# Fitting a nanobody to an arachnid DUF7041 protein

How does a binder grip a surface that water already solvates well? The site considered here, on a DUF7041 domain-containing protein from Arachnida, spans two helices and their connecting loop, mixing acidic side chains with a few nonpolar ones. Any polar group that a binder buries needs a partner to replace its lost water.

Target: MTGEEKVVPITTNPSINDDSCPAVARVSFKAPLFWRQNPTLYFAQIESQFAIAGITKDETKYHHVVAAIETDVIAQVSDIILNPPEELKYEALKERLIEQFADSETHRLKLLLQEL

Starting nanobody: EVQLQASGGGLVQAGGSLRLSCAASRSLAFFLSTGWYRQAPGKQRELVASISSNRTIKYPDSVKGRFAISRDNAENTVYLQMNSLKPEDTAVYYCNTQAYNGREFWGQGTQVTVSS

Co-folded model of the target and the binder:
Amino acid sequence: MTGEEKVVPITTNPSINDDSCPAVARVSFKAPLFWRQNPTLYFAQIESQFAIAGITKDETKYHHVVAAIETDVIAQVSDIILNPPEELKYEALKERLIEQFADSETHRLKLLLQEL
Amino acid sequence: EVQLQASGGGLVQAGGSLRLSCAASRSLAFFLSTGWYRQAPGKQRELVASISSNRTIKYPDSVKGRFAISRDNAENTVYLQMNSLKPEDTAVYYCNTQAYNGREFWGQGTQVTVSS
């Protein structure tokens, strides 16, 4: 060392700043709850939040979204939660959630017609 | 928007082997499962092999031990190795995927003919 142990020591350990140090920055980030009424807008916003937080790994994004999904939403997409792909987990989950809830306006219209 | 291209069929004598290929237009990570079905003239389409996103493989008893399904994620391709072929295996073979959003996609058929 140059004399001060500024080491995060180890403040300049370049091999650590990869996803090999996953607990530090990501512990401070908490994704907003999933918006089933407008999933496309949800993902546009959360992807901006990932960029601000420095979250770049697909699997890390996946876990943040899973943690932000309410129980009844998880039950509706249990196929991917229980059988996630080996890669592209976030991208697959994102597509699945958008497809599941893209027809929420159609669903609400059907409910209104039943109440008439 | 998902295209599946099946190839590798042909004419082969009983006891012979063929390998079928199914190339997908997108990553296999977006599919819950991928598989092969066959349809002989006058018969219903039946499952031949499937492989799920968690690598669970299923075969009907009629082909178990003779056929092997595999996938290559780098090439977005699923293979069916068919060994010890019998005249009863003569059919049009179709590859199929099921996306996580519940949609199914089918490839063009490829003819397999097994002569005695």

All structures and binding changes here come from computation, with nothing measured at the bench. Numbering runs sequentially along each chain, without an antibody scheme. Every swap is made in the binder, on the running best. Initially that is the starting nanobody, which cannot be placed reliably on the target.

## Ser53 to Gly

Q: If the running best acquires Ser53 to Gly in CDR2, which way does binding move?

A: Downward, the prediction says. Glycine removes a hydroxyl and frees the backbone, but neither design has a dependable pose to explain the loss.

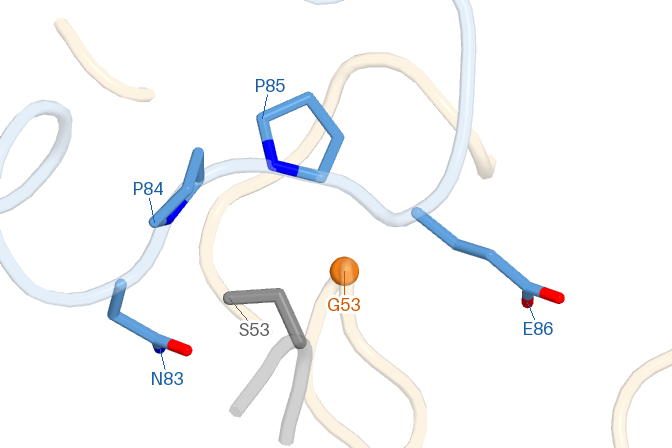
Ser53 to Gly near target Asn83 to Glu86, with the old side chain gray, the new one orange and target residues blue. Each close-up shows one of several predicted models, with close polar atoms joined by dashes; the text goes by what most predictions agree on, which may be fewer bonds.

## Arg55 to Tyr

Q: Is Arg55 to Tyr, in CDR2, expected to increase affinity?

A: No; a decrease is expected. Losing a positive charge may be costly against an acidic site, though there are no trustworthy contacts to confirm it.

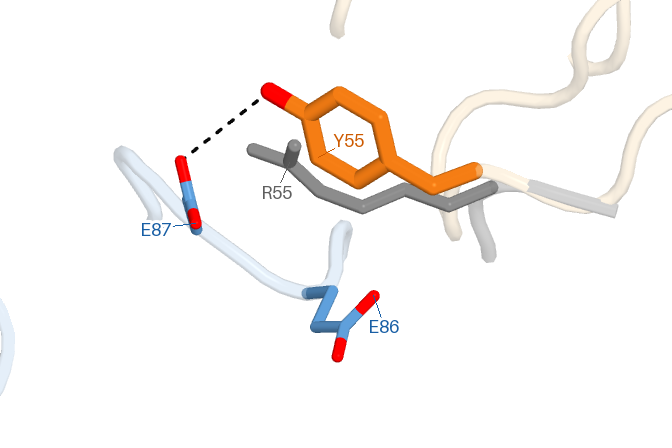
Arg55 to Tyr near target Glu86 and Glu87, with the old binder laid onto the new pose.

## Leu32 to Ile, Arg55 to Lys, Asn101 to Tyr

Q: Do Leu32 to Ile, Arg55 to Lys and Asn101 to Tyr leave binding better or worse?

A: Worse, as modelled. CDR1 changes its branching, CDR2 keeps its charge and CDR3 gains a ring. With placement still uncertain, no single swap can be blamed.

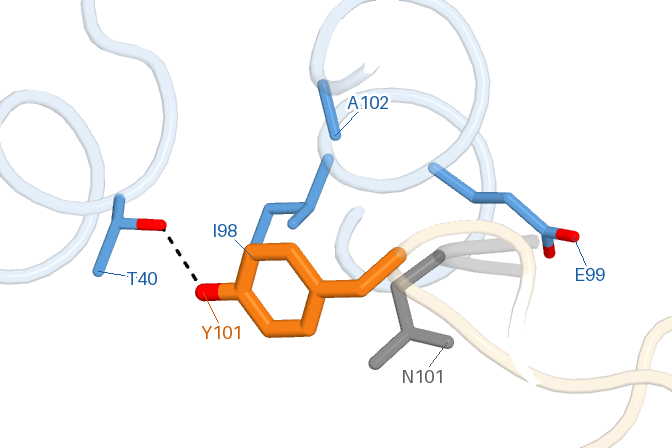
Asn101 to Tyr near target Thr40, Ile98, Glu99 and Ala102, with the old binder laid onto the new pose.

## Phe30 to Asn

Q: Suppose Phe30 to Asn is introduced in CDR1. What happens to binding?

A: It is predicted to weaken. An amide offers less nonpolar surface than a phenyl ring, a possible cause that the unsettled pose cannot establish.

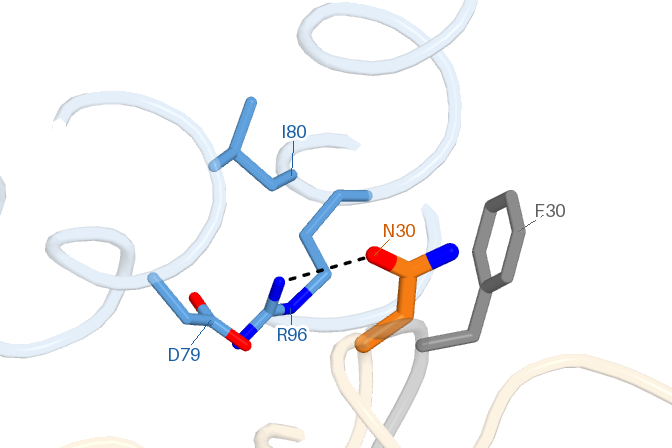
Phe30 to Asn near target Asp79, Ile80 and Arg96, with the old binder laid onto the new pose.

## Leu32 to Thr, Arg55 to Thr, Tyr100 to Arg

Q: What do Leu32 to Thr, Arg55 to Thr and Tyr100 to Arg do to the complex?

A: They weaken it in the prediction. CDR1 becomes more polar, CDR2 loses a charge and CDR3 trades a ring for a charge. No reliable contacts emerge, and the starting design remains the running best.

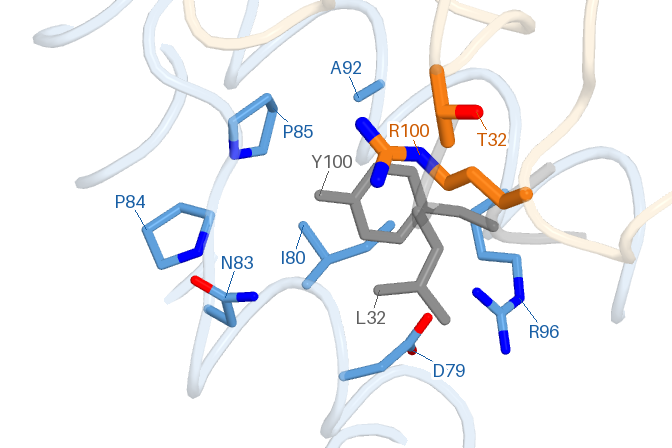
Tyr100 to Arg and Leu32 to Thr, with target residues including Asp79, Ile80, Pro85 and Arg96.

## Phe30 to Leu, Asn54 to Gln, Ala99 to Lys

Q: With Phe30 to Leu, Asn54 to Gln and Ala99 to Lys, which way does binding move?

A: Sharply upward, by prediction, and a credible pose appears. Leu30 rests against target Leu88 and Ala92. Gln54, in CDR2, lies against target Asn83 and hydrogen-bonds to the backbone of target Pro84. Lys99, in CDR3, forms salt bridges with target Glu95 and Glu99, which alanine could not do.

Each makes chemical sense, but their contributions cannot be separated. All three swaps are carried forward.

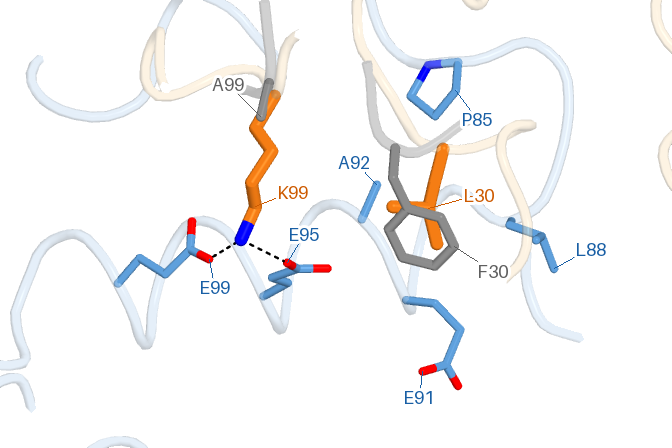
Phe30 to Leu and Ala99 to Lys, with target residues including Leu88, Ala92, Glu95 and Glu99.

## Arg26 to Tyr, Lys99 to Arg, Asn101 to Ser

Q: Should Arg26 to Tyr, Lys99 to Arg and Asn101 to Ser raise affinity?

A: No; a large decrease is expected, and the pose becomes uncertain. In the running best, Arg26 of CDR1 joins Lys99 in pairing with target Glu95, while Asn101 touches target Arg96 and hydrogen-bonds to target Glu99. The swaps may disturb this whole polar network.

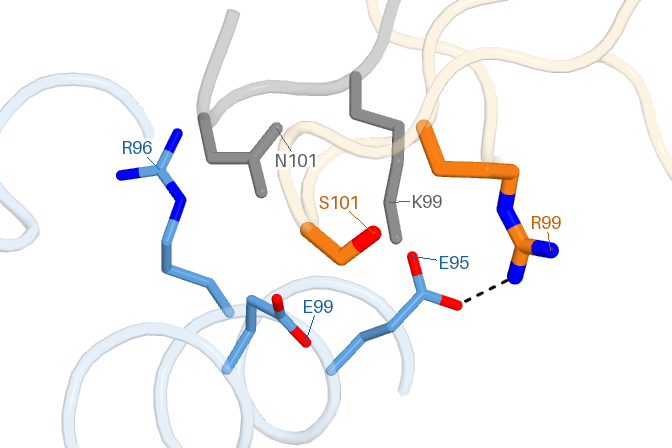
Lys99 to Arg and Asn101 to Ser near target Glu95, Arg96 and Glu99.

## Arg26 to Lys, Ala29 to Ser, Arg55 to Asp

Q: Is binding better or worse after Arg26 to Lys, Ala29 to Ser and Arg55 to Asp?

A: Far worse, as computed, with no dependable placement. Beforehand, Arg26 pairs with target Glu95, Ala29 sits against target Glu87, and Arg55 bridges to target Glu86 and Glu87. Aspartate plausibly turns that last attraction into repulsion, although the other swaps may contribute.

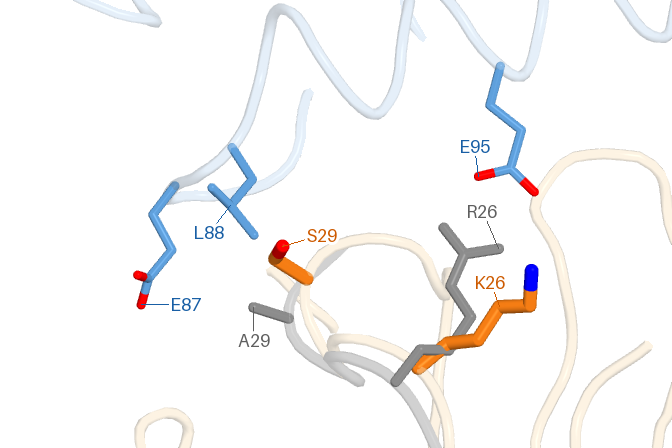
Ala29 to Ser and Arg26 to Lys near target Glu87, Leu88 and Glu95, with the variant laid onto the earlier pose.

## Arg26 to His, Leu30 to Phe, Tyr100 to Trp

Q: Suppose the binder takes Arg26 to His, Leu30 to Phe and Tyr100 to Trp. What follows?

A: Predicted binding falls steeply, and the pose is no longer clear. Histidine, mostly neutral, is probably a poor partner for target Glu95. Larger side chains may also crowd Leu30's place at target Leu88 and Ala92, or Tyr100's at target Asp79, Ile80 and Pro85, where it hydrogen-bonds to the target's Asn83 backbone.

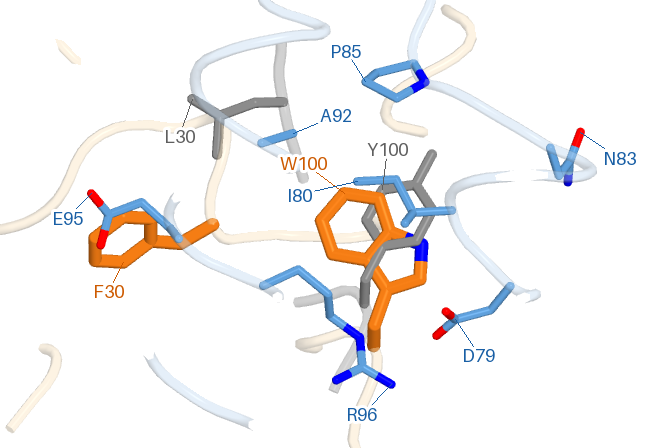
Tyr100 to Trp and Leu30 to Phe, with target residues including Ile80, Asn83, Pro85 and Ala92.

## Asn101 to Gly

Q: What does Asn101 to Gly, in CDR3, do to the strength of the complex?

A: It strengthens the modelled complex. Asparagine's contact with target Arg96 and hydrogen bond to target Glu99 give way to a hydrogen bond from the glycine backbone to target Asp79. Meanwhile Tyr100 gains contact with target Arg96, and Leu30 with target Glu91.

Glycine permits backbone angles that other residues resist, so it may let the loop settle closer. This variant becomes the running best.

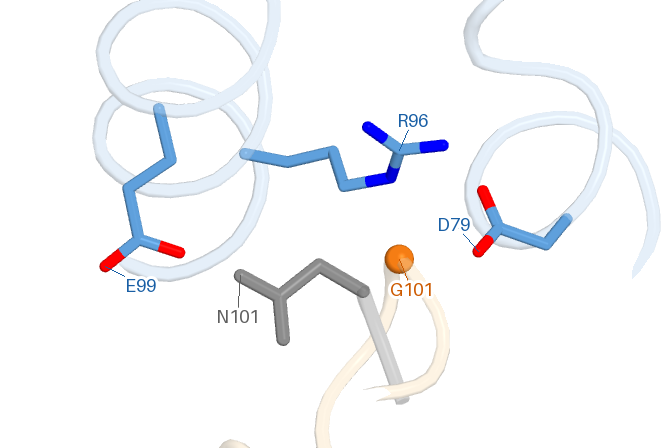
Asn101 to Gly near target Asp79, Arg96 and Glu99.

## Leu30 to Gly, Tyr100 to Trp, Arg103 to Phe

Q: If the running best acquires Leu30 to Gly, Tyr100 to Trp and Arg103 to Phe, where does binding go?

A: Downward, in the prediction. Glycine only grazes the patch that leucine covers, and phenylalanine gives up the salt bridge from CDR3's Arg103 to target Glu99. Gln54 also loses its packing against target Asn83, and framework Asn73 its hydrogen bond to target Glu87. Tryptophan keeps tyrosine's contacts and adds target Pro84, apparently without offsetting the losses.

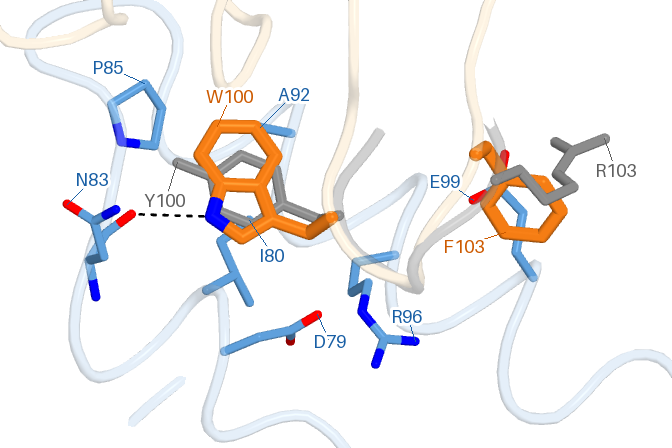
Tyr100 to Trp and Arg103 to Phe, with target residues including Ile80, Pro85, Arg96 and Glu99.

## Lys99 to Arg

Q: Is Lys99 to Arg expected to increase affinity?

A: No; a large decrease is expected. Both side chains form salt bridges with target Glu95 and Glu99, so the contacts do not explain it. Perhaps the broad guanidinium group fits less comfortably than lysine's compact amine.

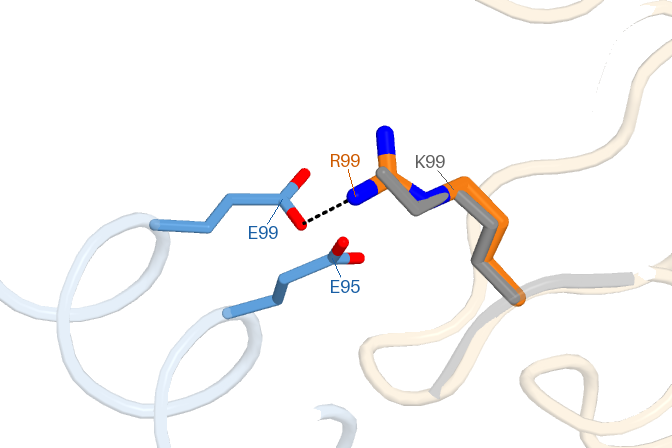
Lys99 to Arg near target Glu95 and Glu99.

## Ser53 to Met, Gly101 to Ala, Arg103 to Lys

Q: Do Ser53 to Met, Gly101 to Ala and Arg103 to Lys leave binding better or worse?

A: Much worse, by prediction, and the binder's position becomes doubtful. Methionine adds bulk where serine meets target Pro85, alanine restricts the backbone that bonds to target Asp79, and lysine shortens the reach toward target Glu99. Any of these could matter.

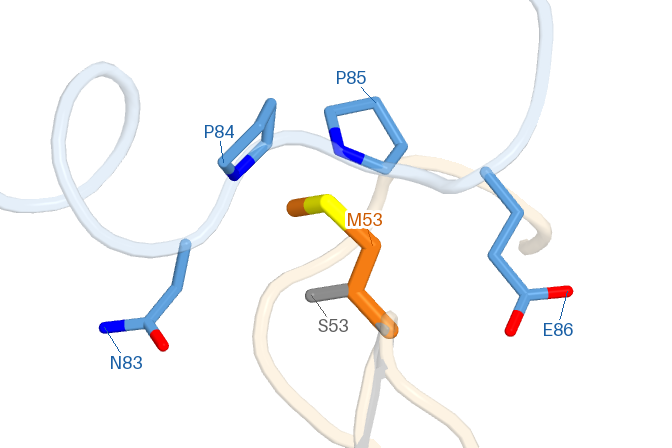
Ser53 to Met near target Asn83 to Glu86, with the variant laid onto the earlier pose.

## Ser53 to Asn

Q: Suppose Ser53 to Asn is introduced alone. What happens?

A: Binding is expected to weaken. Asparagine keeps the contact with target Pro85 and adds a hydrogen bond to the target's Asn83 backbone, but neighbouring Gln54 stops packing against that residue. The new bond may cost more than it returns.

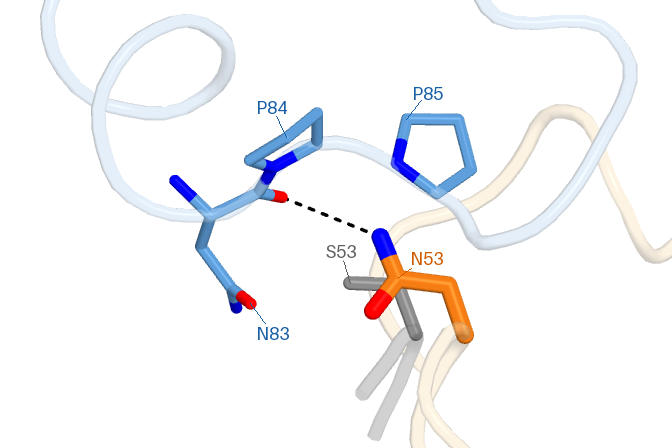
Ser53 to Asn near target Asn83, Pro84 and Pro85.

## Leu30 to Tyr, Gln54 to Glu, Arg103 to Phe

Q: What do Leu30 to Tyr, Gln54 to Glu and Arg103 to Phe do to the complex?

A: They greatly weaken it, as computed, leaving no convincing pose. Tyrosine may crowd target Leu88 and Ala92, glutamate's side chain cannot donate a hydrogen bond to target Pro84, and phenylalanine cannot pair with target Glu99. The binder also becomes more negative, which probably suits this site poorly.

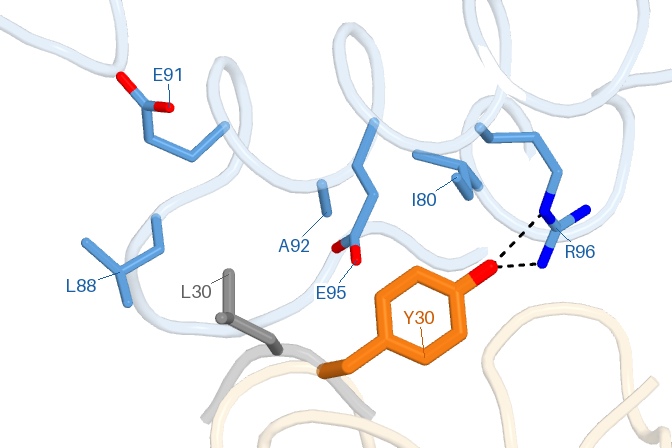
Leu30 to Tyr, with target residues including Leu88, Glu91 and Ala92.

## Ser27 to Gly

Q: If CDR1 acquires Ser27 to Gly, which way does binding move?

A: Downward, as modelled. Serine only brushes target Leu88 and glycine makes no lasting contact, while Ala29 gains packing against target Leu88 and Asn73 against target Glu87. These contacts do not account for the loss; a floppier loop might.

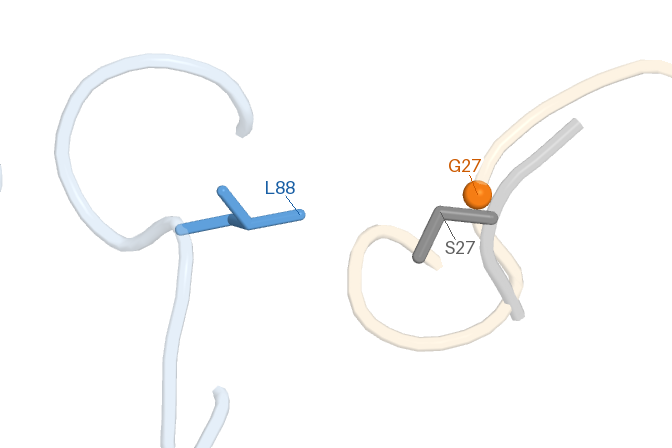
Ser27 to Gly near target Leu88.

## Tyr100 to Ile

Q: Should Tyr100 to Ile raise affinity?

A: No; a steep drop is expected, along with an unreliable pose. Tyrosine lies against target Asp79, Ile80, Pro85 and Arg96 and hydrogen-bonds to the target's Asn83 backbone. Isoleucine lacks its reach, flat face and hydroxyl, suggesting that nonpolar character alone is insufficient.

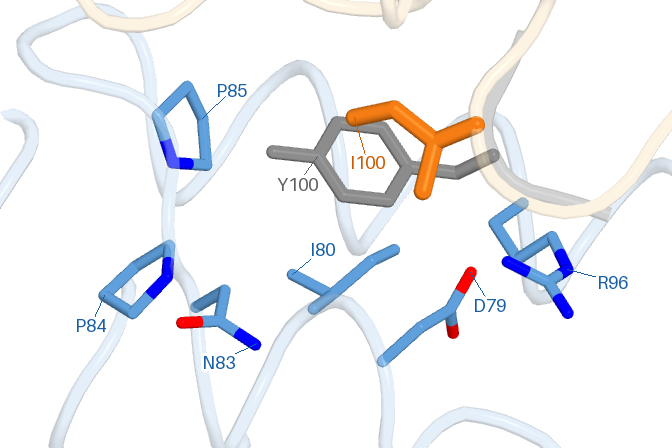
Tyr100 to Ile, with target residues including Asp79, Ile80, Asn83, Pro85 and Arg96.

## Arg26 to Val, Arg55 to Lys, Tyr100 to Val

Q: Is binding better or worse with Arg26 to Val, Arg55 to Lys and Tyr100 to Val?

A: Far worse in the prediction, with no settled placement. Position 26 loses the charge that pairs with target Glu95, and position 55 offers target Glu86 a different cation. Val100 probably shares isoleucine's shortcomings, though its effect is not isolated.

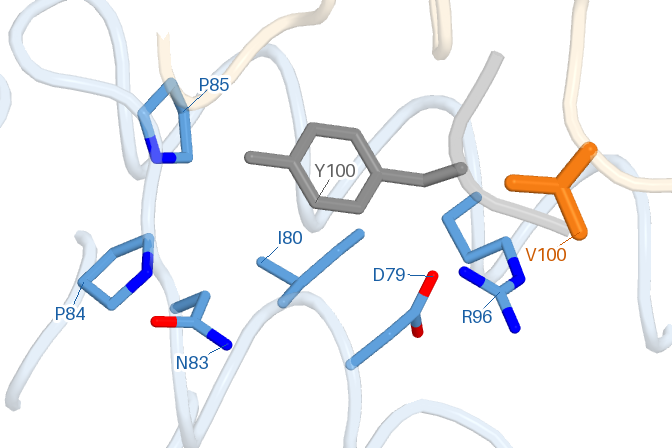
Tyr100 to Val, with target residues including Asp79, Ile80, Asn83, Pro85 and Arg96.

## Ser27 to Trp, Ser53 to Gly, Arg55 to His

Q: Suppose the binder takes Ser27 to Trp, Ser53 to Gly and Arg55 to His. What happens to binding?

A: It is predicted to weaken. Tryptophan makes fuller contact with target Leu88, and glycine exchanges packing against target Pro85 for a backbone-to-backbone hydrogen bond with target Glu86. Histidine, however, scarcely reaches that glutamate, and losing arginine's salt bridge may outweigh the gains.

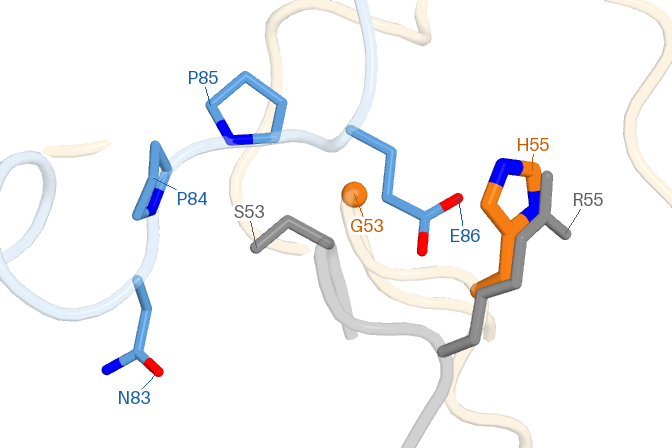
Ser53 to Gly and Arg55 to His near target Asn83 to Glu86.

## The resulting design

The overall best carries Phe30 to Leu, Asn54 to Gln, Ala99 to Lys and Asn101 to Gly. It is predicted to bind far better than the start, with moderate confidence in its interface.

Final nanobody: EVQLQASGGGLVQAGGSLRLSCAASRSLALFLSTGWYRQAPGKQRELVASISSQRTIKYPDSVKGRFAISRDNAENTVYLQMNSLKPEDTAVYYCNTQKYGGREFWGQGTQVTVSS

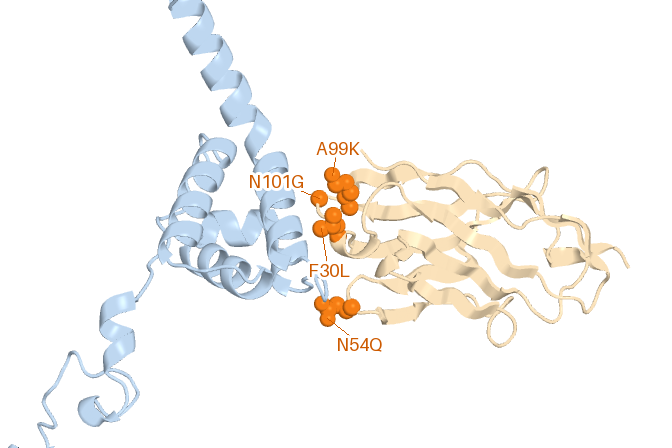
The whole final complex, with the target pale blue, the binder pale orange and side chains that differ from the start as orange spheres.

## What this target wants

The predictions favor positive charges around an aromatic anchor. Binder Arg26, Lys99 and Arg103 meet the target's helical Glu95 and Glu99, while Arg55 meets target Glu86 in the loop. Shape appears to count alongside charge, since lysine is strongly preferred to arginine at binder position 99.

The anchor is Tyr100, spanning target Asp79, Ile80, Pro85 and Arg96, with Gly101 beside it offering a backbone hydrogen bond. Serine is favored over glycine at binder position 27, and over glycine or asparagine at 53. The favored design also has a medium aliphatic side chain at 30 and a hydrogen-bond donor at 54, though support for Leu30 and Gln54, as for Arg26 and Arg103, comes only from combined swaps.

The predictions argue against placing acids opposite the target's loop, removing the binder's salt-bridging cations, adding bulk at 30 or 53, or replacing Tyr100 with a small branched side chain.